# Substitutions in a minibinder designed against Denticleless protein homolog

The surface covered by the binder consisted mostly of β-strands and their flanking loops, and presented a mixture of nonpolar, polar and charged side chains. It belonged to isoform 2 of Denticleless protein homolog from Boreoeutheria, although the sequence used may represent only one domain. All structures and binding effects described here were computed, and none is an experimental finding.

Target sequence: MLFNSVLRQPQLGVLRNAPNMEHVLAVANEEGFVRLYNTESQSFRKKCFKEWMAHWNAVFDLAWVPGELKLVTAAGDQTAKFWDVKAGELIGTCKGHQCSLKSVAFSKFEKAVFCTGGRDGNIMVWDTRCNKKDGFYRQVNQISGAHNTSDKQTPSKPKKKQNSKGLAPSVDFQQSVTVVLFQDENTLVSAGAVDGIFKSDFGFHWLYFIC

Starting 72-residue minibinder: GLSIASLLRAAKYYQQEYNYDVEIDQVSPDEFELTATNPENPDDVIIIPGRAGLRDDDDDFDDLFFRRRRRR

This is the structural model for those sequences.
């Protein structure tokens, strides 16, 4: 009976192996839970060894910090949250997006840095070394309108500090940033819901001086 | 080929799980190519084609919102 109760719930959501603990799998779901599993445990009691409600809303993506037992959750409550899994504590909350977050990725080139993409059409860059205010991180950089259908940028060099056409004419799925990652230490890459690919020149050296 | 969103999800997967170097290149107006290279063995190269403009719906992520396989 107890073994069946652990296996009753379908495992929906994002699955991510921890970089330094290959047998630790993080699963997040639409209810806001994050669960950690030991994929090599033969004991059903030890398969799910940690569980918490990370958000009061769906978690759309999560990312492990390279080489550490820390992760970021990206959710429909317009926030990303940075967690110390080993201590079981919330380190900070990333506020800046105006709609659901769809994607999050850490840089493998600067471990303190991650990016987020959301349904507000924004790509935001965060640095965990920055000071928090009342438990909140602020983005250190932002790209708006990367996938805007009314002002398409060339995918190869979208280097602008200002939105050339302002906000999108409507909040539709044409503007969503559905996937984001750091391709290399100078390049962010993203996919939109209806647009092609967006690439951005982005260097980490200026982030170092901001924080 | 994969949709652009799926191509980038594959790029994230190889980068996160295998620490591969990833590059996405445009090979024609609608066609893209992911190259994932093992930094420990340059002969270990994975090439995956992708195509823009497909109505490859990302509703799979919105409806089920996460689907992941684990690494062996």
């Amino acid at each position: 009976m107890l073994f069946n109760s652990v296996l009753r719930q379908p495992q929906l959501g994002v699955l991510r192996n921890a970089p330094n603990m290959e047998h630790v799998l993080a699963v997040a779901n639409e209810e806001g839970f994050v669960r950690l599993y030991n994929t090599e445990s033969q004991s059903f009691r030890k398969k799910c060894f940690k569980e918490w409600m990370a958000h009061w809303n769906a978690v759309f993506d999560l990312a492990w910090v390279p080489g550490e037992l820390k992760l970021v959750t990206a959710a429909g409550d317009q926030t990303a949250k940075f967690w110390d899994v080993k201590a079981g504590e919330l380190i900070g909350t990333c506020k800046g997006h105006q709609c659901s977050l769809k994607s999050v990725a850490f840089s493998k080139f600067e471990k303190a840095v991650f990016c987020t993409g959301g349904r507000d059409g924004n790509i935001m860059v965060w640095d965990t070394r920055c000071n928090k205010k009342d438990g909140f991180y602020r983005q250190v950089n932002q790209i708006s309108g990367a996938h805007n259908t009314s002002d398409k940028q060339t995918p190869s060099k979208p280097k602008k500090k200002q939105n050339s056409k302002g906000l999108a004419p409507s909040v539709d799925f044409q503007q969503s940033v559905t996937v984001v990652l750091f391709q290399d230490e100078n390049t962010l890459v993203s996919a939109g819901a209806v647009d092609g690919i967006f690439k951005s020149d982005f260097g980490f050296h200026w982030l170092y001086f901001i924080c | 080929g994969l949709s652009i969103a799926s191509l980038l999800r594959a790029a994230k997967y190889y980068q996160q799980e295998y620490n591969y170097d990833v590059e996405i290149d445009q090979v024609s107006p609608d066609e893209f190519e992911l190259t994932a290279t093992n930094p420990e063995n340059p002969d270990d190269v994975i090439i995956i084609p992708g195509r823009a403009g497909l109505r490859d719906d990302d509703d799979d992520f919105d409806d089920l919102f996460f689907r992941r396989r684990r690494r062996r």

Each mutant was made from the running best, initially the starting design, and compared with it. All substitutions were in the binder. Nearly every mutant shifted its modelled pose, so contacts could also change far from a substitution.

## p.Ile4Trp + p.Phe66Met

In the prediction, p.Ile4Trp + p.Phe66Met seemed to bind less strongly than the running best. Ile4, early in the binder's first helix, had rested against target Gly196 and Ile197. Tryptophan kept Ile197, exchanged Gly196 for target Ala191 and hydrogen-bonded to the backbone of target Ser190, while binder Ile24 lost its own contact with Ile197. In the second helix, methionine gave up the contact that Phe66 had made with target Phe60. Either the bulky indole or the lost aromatic pairing may have been responsible. Neither substitution was kept.

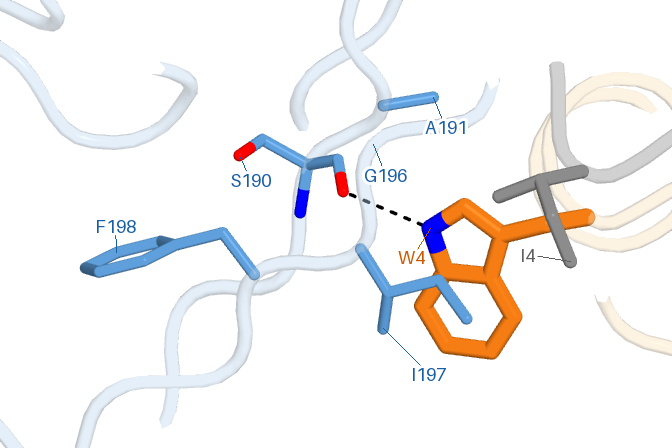
The p.Ile4Trp site, with the old side chain in gray, the new one in orange, and target residues including Ser190, Ala191, Gly196 and Ile197 in blue. The close-ups each come from a single predicted structure, whose polar contacts are dashed; the text counts only contacts that most of the models share.

## p.Lys12Leu + p.Asp63Thr

Against the running best, p.Lys12Leu + p.Asp63Thr likely lost on predicted binding, by a wide margin. Lys12, in the first helix, had formed a salt bridge with target Asp61 and hydrogen bonds with target Ser103 and the Val104 backbone. A leucine side chain can make none of these. Asp63, in the second helix, had had no stable partner, which made the lysine the likelier cause. The mutant could not be placed reliably on the target, so its contacts were unknown, and it was discarded.

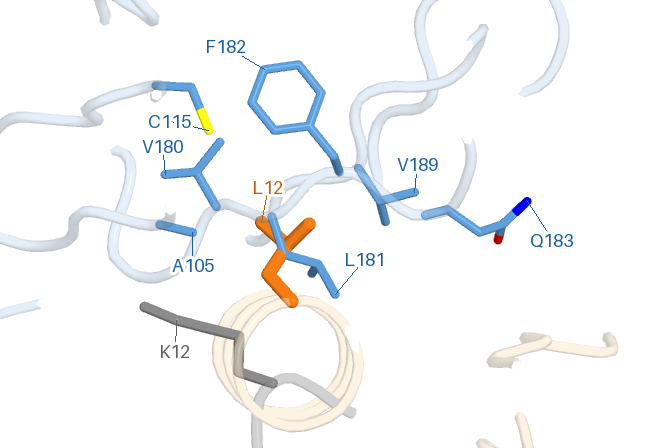
The p.Lys12Leu site, with the mutant laid onto the earlier design's pose near target Ala105, Val180, Leu181 and Phe182.

## p.Tyr20Phe

The call for p.Tyr20Phe was that predicted binding stayed flat. This loop residue hydrogen-bonded to target Lys108 through its backbone both before and after, which probably explained why the ring hydroxyl was dispensable. The starting design remained the running best.

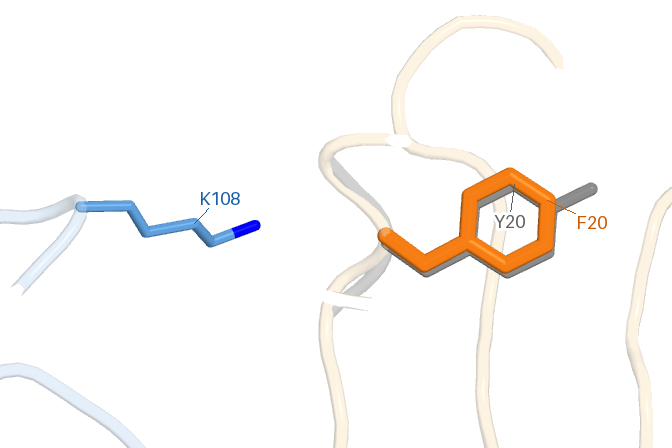
The p.Tyr20Phe site beside target Lys108.

## p.Ile4Pro + p.Val22Ile

The p.Ile4Pro + p.Val22Ile change was predicted to help binding. Proline lay against target Gly196 and Ile197, as isoleucine had. In the first strand, Val22 had grazed target Leu181 and Gln183, whereas Ile22 grazed only Gln183. Binder Lys12 gained a contact with target Ala105. These small differences did not clearly explain the gain, and neither substitution was tested alone. Proline is often tolerated in a helix's first turn, and its compact ring may have fitted better here than tryptophan. Both substitutions were carried forward.

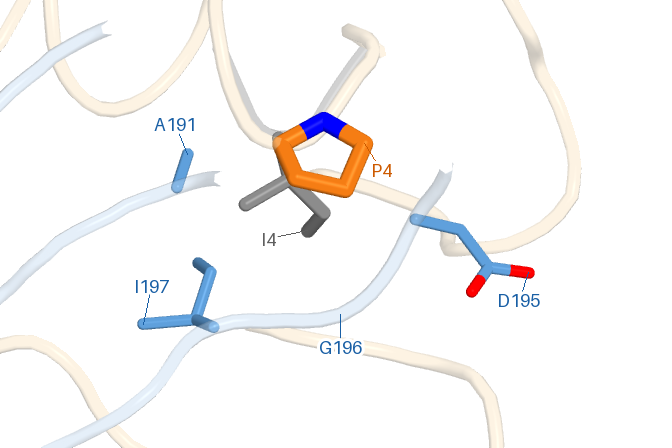
The p.Ile4Pro site with target Ala191, Asp195, Gly196 and Ile197.

## p.Gln15Arg

As modelled, the p.Gln15Arg mutant appeared to bind more weakly than the running best. Gln15, late in the first helix, had leaned on target Lys108 and hydrogen-bonded to the backbone of target Phe182. Arginine preserved both contacts and added a bond to the target Gln183 backbone, but it brought a positive charge close to Lys108. Binder Asn19 and Tyr20 lost their backbone hydrogen bonds to that lysine, suggesting that repulsion outweighed the added bond. Glutamine was retained.

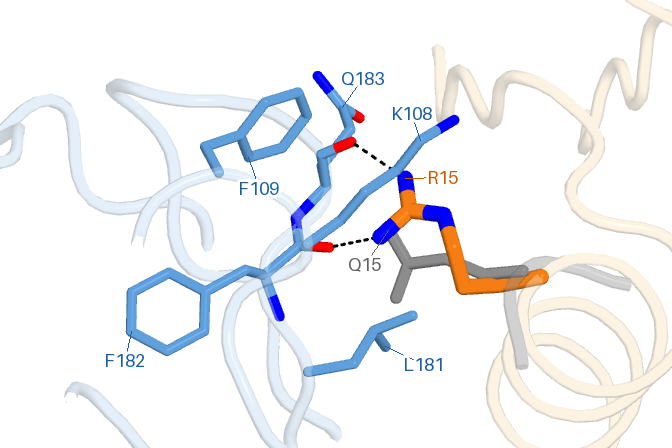
The p.Gln15Arg site with target Lys108, Phe182 and Gln183.

## p.Lys12Met + p.Ile24Met

Compared with the running best, p.Lys12Met + p.Ile24Met likely lost heavily on computed binding. Met12 touched target Leu181 but lacked the lysine's bonds to target Asp61, Ser103 and Val104. Binder Glu17 also lost its hydrogen bond to target Asn17. In the first strand, Met24 reproduced the isoleucine's backbone bonds to target Gln183 and Lys199 and its contact with Ile197. The result again pointed to the amino group of Lys12, though without isolating it. The mutant was set aside.

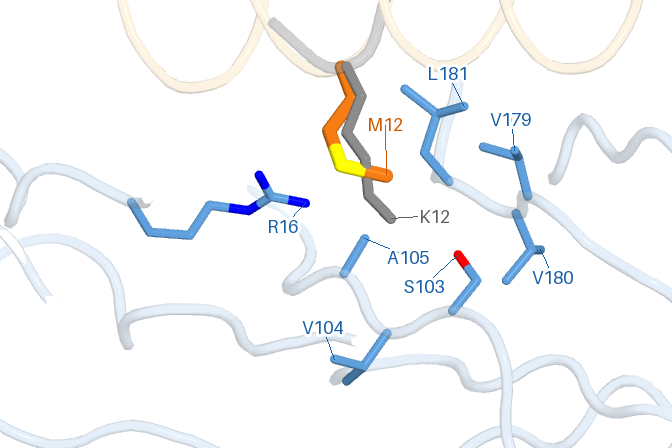
The p.Lys12Met site with target Arg16, Ser103, Val104, Ala105 and Leu181.

## p.Arg55Gln + p.Asp56His

For p.Arg55Gln + p.Asp56His, the computed verdict was essentially unchanged binding. Arg55 had only brushed target Val194, Asp56 had had no persistent partner, and neither replacement found one. These loop side chains appeared to contribute little, and the substitutions were not adopted.

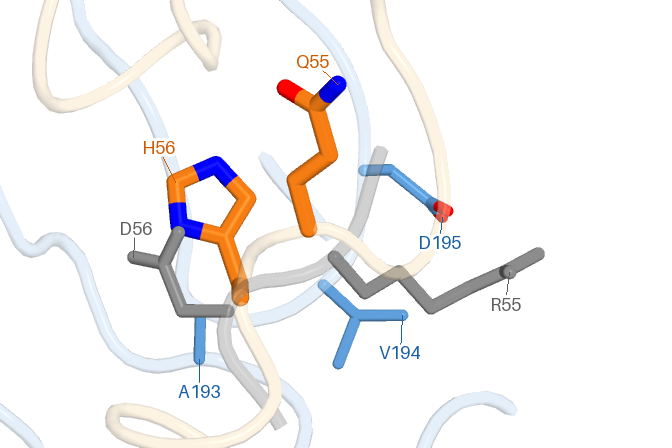
The p.Arg55Gln + p.Asp56His sites with target Ala193, Val194 and Asp195.

## p.Gln16Ile + p.Ile22Glu

The p.Gln16Ile + p.Ile22Glu change was predicted to hurt binding severely. Isoleucine at position 16 removed a hydrogen bond from the first helix to target Arg16. Glu22 formed a salt bridge with target Lys108, but binder Asn19 lost its backbone bond to that lysine, and binder Ile24 lost its backbone bond to target Gln183. The new charge pair may have disturbed the neighboring bonds, although the two substitutions could not be judged separately. Both were dropped.

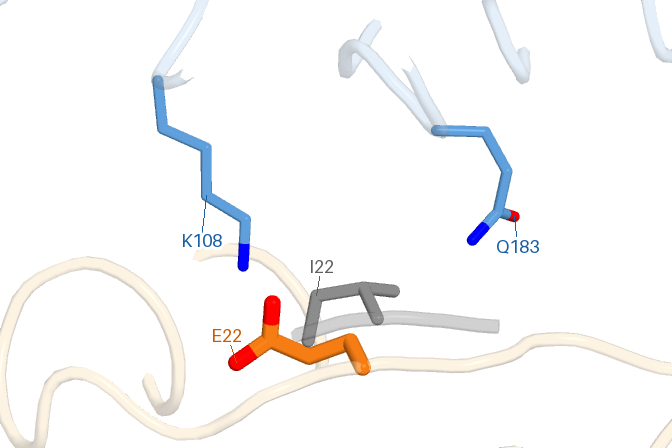
The p.Ile22Glu site with target Lys108 and Gln183.

## p.Ile24Val + p.Asp57Tyr

The p.Ile24Val + p.Asp57Tyr mutant seemed, by prediction, to bind about as strongly as the running best. Valine maintained the backbone bonds to target Gln183 and Lys199 and still reached Ile197, so a smaller branched side chain apparently sufficed. Position 57, in the second helix, made no lasting contact as either residue. The running best was unchanged.

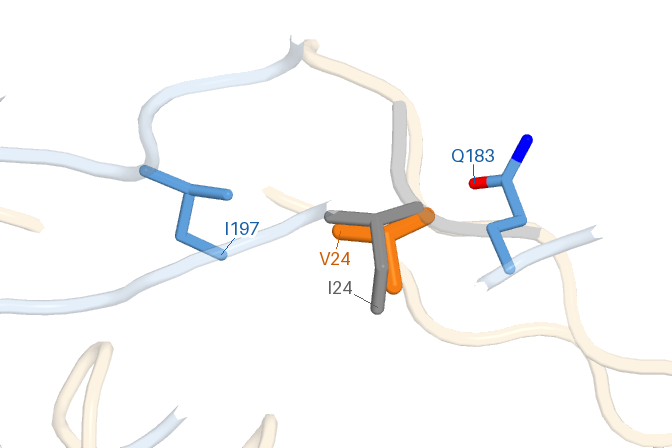
The p.Ile24Val site with target Gln183 and Ile197.

## p.Asp62Tyr

Against the running best, p.Asp62Tyr likely tied on predicted binding. Asp62, in the second helix, had not engaged the target steadily, and tyrosine only skimmed target Phe60. Binder Gly53 and Asp56 gained backbone hydrogen bonds with target Val194 and Ala193, respectively, while binder Pro4 slipped off target Ile197. The gains and the loss may have offset each other. The substitution was not kept.

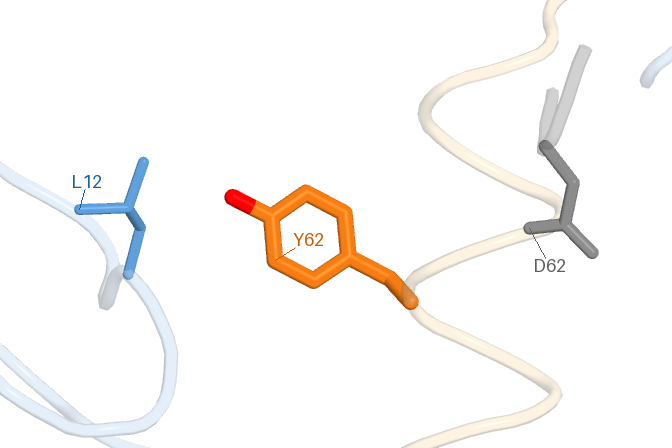
The p.Asp62Tyr site near target Leu12, with the old binder laid onto the new pose.

## p.Leu8Pro + p.Asp57Lys

The call for p.Leu8Pro + p.Asp57Lys was that predicted binding fell sharply. From within the first helix, Leu8 had covered a largely nonpolar patch of target Val179, Leu181, Val189, Ser190, Ala191 and Ile197. Proline no longer reached Leu181 or Ser190. Unlike at position 4, it also sat far enough into the helix that its lack of an amide hydrogen could disrupt the backbone. Position 57 again had no stable contact, so the proline was the more plausible cause. The mutant was rejected.

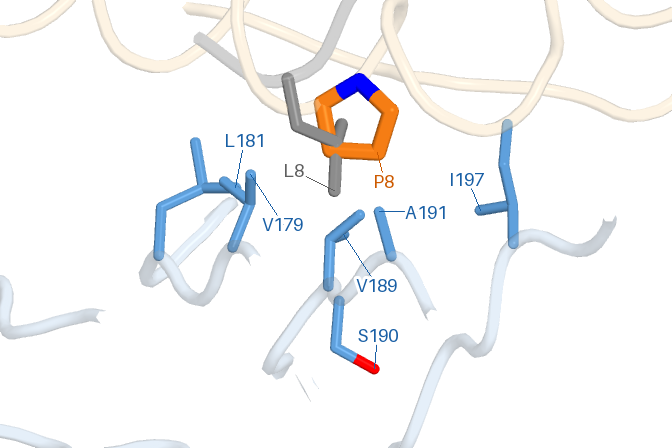
The p.Leu8Pro site with target Val179, Leu181, Val189, Ser190, Ala191 and Ile197.

## p.Ala5Gln

The p.Ala5Gln change was neutral for modelled binding. Ala5, in the first helix, had made only glancing contact with target Thr178, Val179 and Ala191. Glutamine rested on Thr178 and hydrogen-bonded to it, while binder Glu17 lost its bond to target Asn17. That loss, or the cost of stripping water from an amide, may have cancelled any benefit. Glutamine was not adopted.

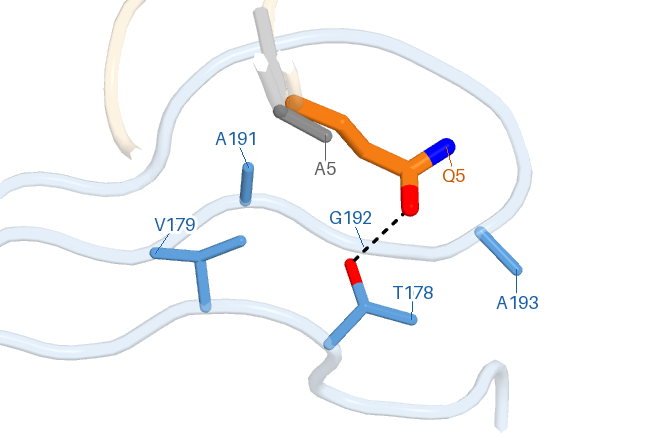
The p.Ala5Gln site with target Thr178, Val179, Ala191, Gly192 and Ala193.

## p.Ala5Ile

In the prediction, p.Ala5Ile seemed to bind more strongly than the running best. Where alanine had scarcely reached the surface, isoleucine settled against target Thr178, Ala191 and Gly192. Since glutamine had brought no gain, added size alone appeared insufficient. A branched hydrocarbon probably helped by extending the nonpolar contact around binder Leu8, one helical turn away. This mutant became the running best.

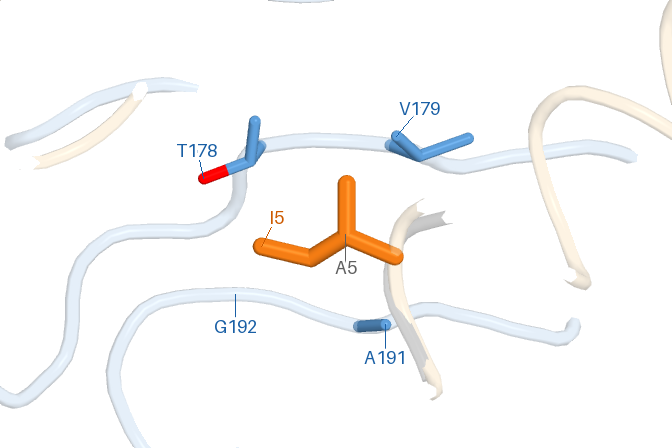
The p.Ala5Ile site with target Thr178, Val179, Ala191 and Gly192.

## p.Ile24Val + p.Phe65Leu

Set against the new running best, p.Ile24Val + p.Phe65Leu likely drew level on computed binding. Binder Ile24 had by now come to touch target Val189 as well as Ile197. Valine gave up Val189 but preserved the Ile197 contact and the backbone bonds. In the second helix, leucine lost the contact of Phe65 with target Glu30. Both lost contacts appeared to be minor, and neither substitution was carried forward.

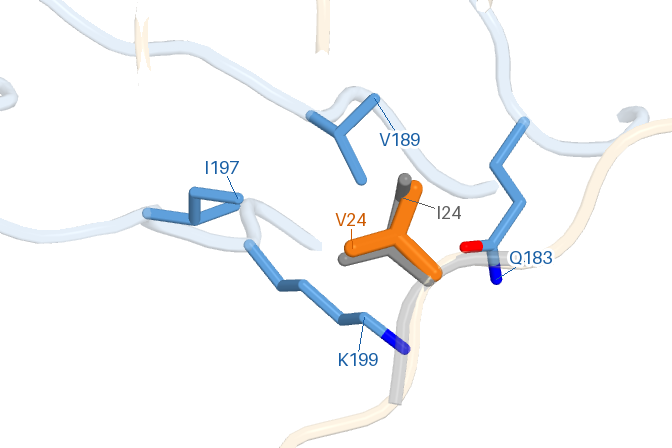
The p.Ile24Val site with target Gln183, Val189, Ile197 and Lys199.

## p.Ile46Val + p.Arg68Trp

For p.Ile46Val + p.Arg68Trp, the prediction was that binding held level. Neither position 46, in the third strand, nor position 68, in the second helix, contacted the target consistently before or after substitution. Even a large aromatic group evidently found nothing to settle on. The running best was retained.

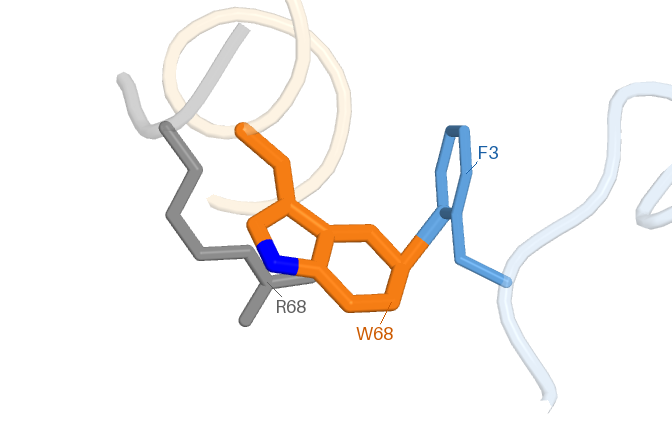
The p.Arg68Trp site near target Phe3, with the old binder laid onto the new pose.

## The final design: p.Ile4Pro + p.Ala5Ile + p.Val22Ile

The best design overall carried p.Ile4Pro + p.Ala5Ile + p.Val22Ile. It was predicted to bind better than the starting design, and its interface was modelled with confidence.

Final sequence: GLSPISLLRAAKYYQQEYNYDIEIDQVSPDEFELTATNPENPDDVIIIPGRAGLRDDDDDFDDLFFRRRRRR

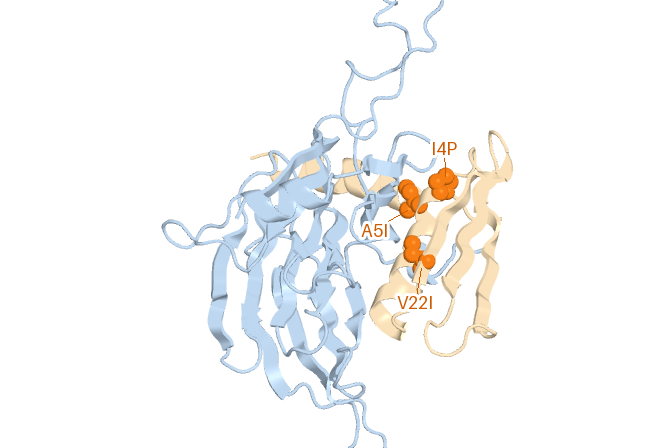
The whole final complex, with the target in pale blue, the binder in pale orange, and the side chains that differ from the start as orange spheres.

## What the predictions favored for this target

The predictions favored a first helix with an aliphatic face. Binder Leu8 covered the patch around target Val179, Leu181 and Val189, and Ile5 extended it toward target Thr178 and Gly192, giving the only gain traced to a single substitution. A compact proline suited position 4, although it was tested only together with Ile22.

Beside this face, the favored designs preserved a set of polar contacts. Binder Lys12 supplied a positively charged hydrogen-bond donor to target Asp61, Ser103 and Val104. Target Lys108 was held by the binder's neutral Gln15, acidic Asp21 and the backbone of residues 19 and 20. Binder position 24 bonded through its backbone to target Gln183 and Lys199, and accepted either isoleucine or valine against target Ile197.

The predictions argued against a positive charge at position 15. With the caveat that each came paired with another substitution, they also disfavored tryptophan at 4, proline at 8, nonpolar residues at 12, isoleucine at 16, glutamate at 22 and loss of the aromatic ring at 66. Substitutions at the peripheral positions 46, 55, 56, 57, 62, 65 and 68 offered no predicted gain.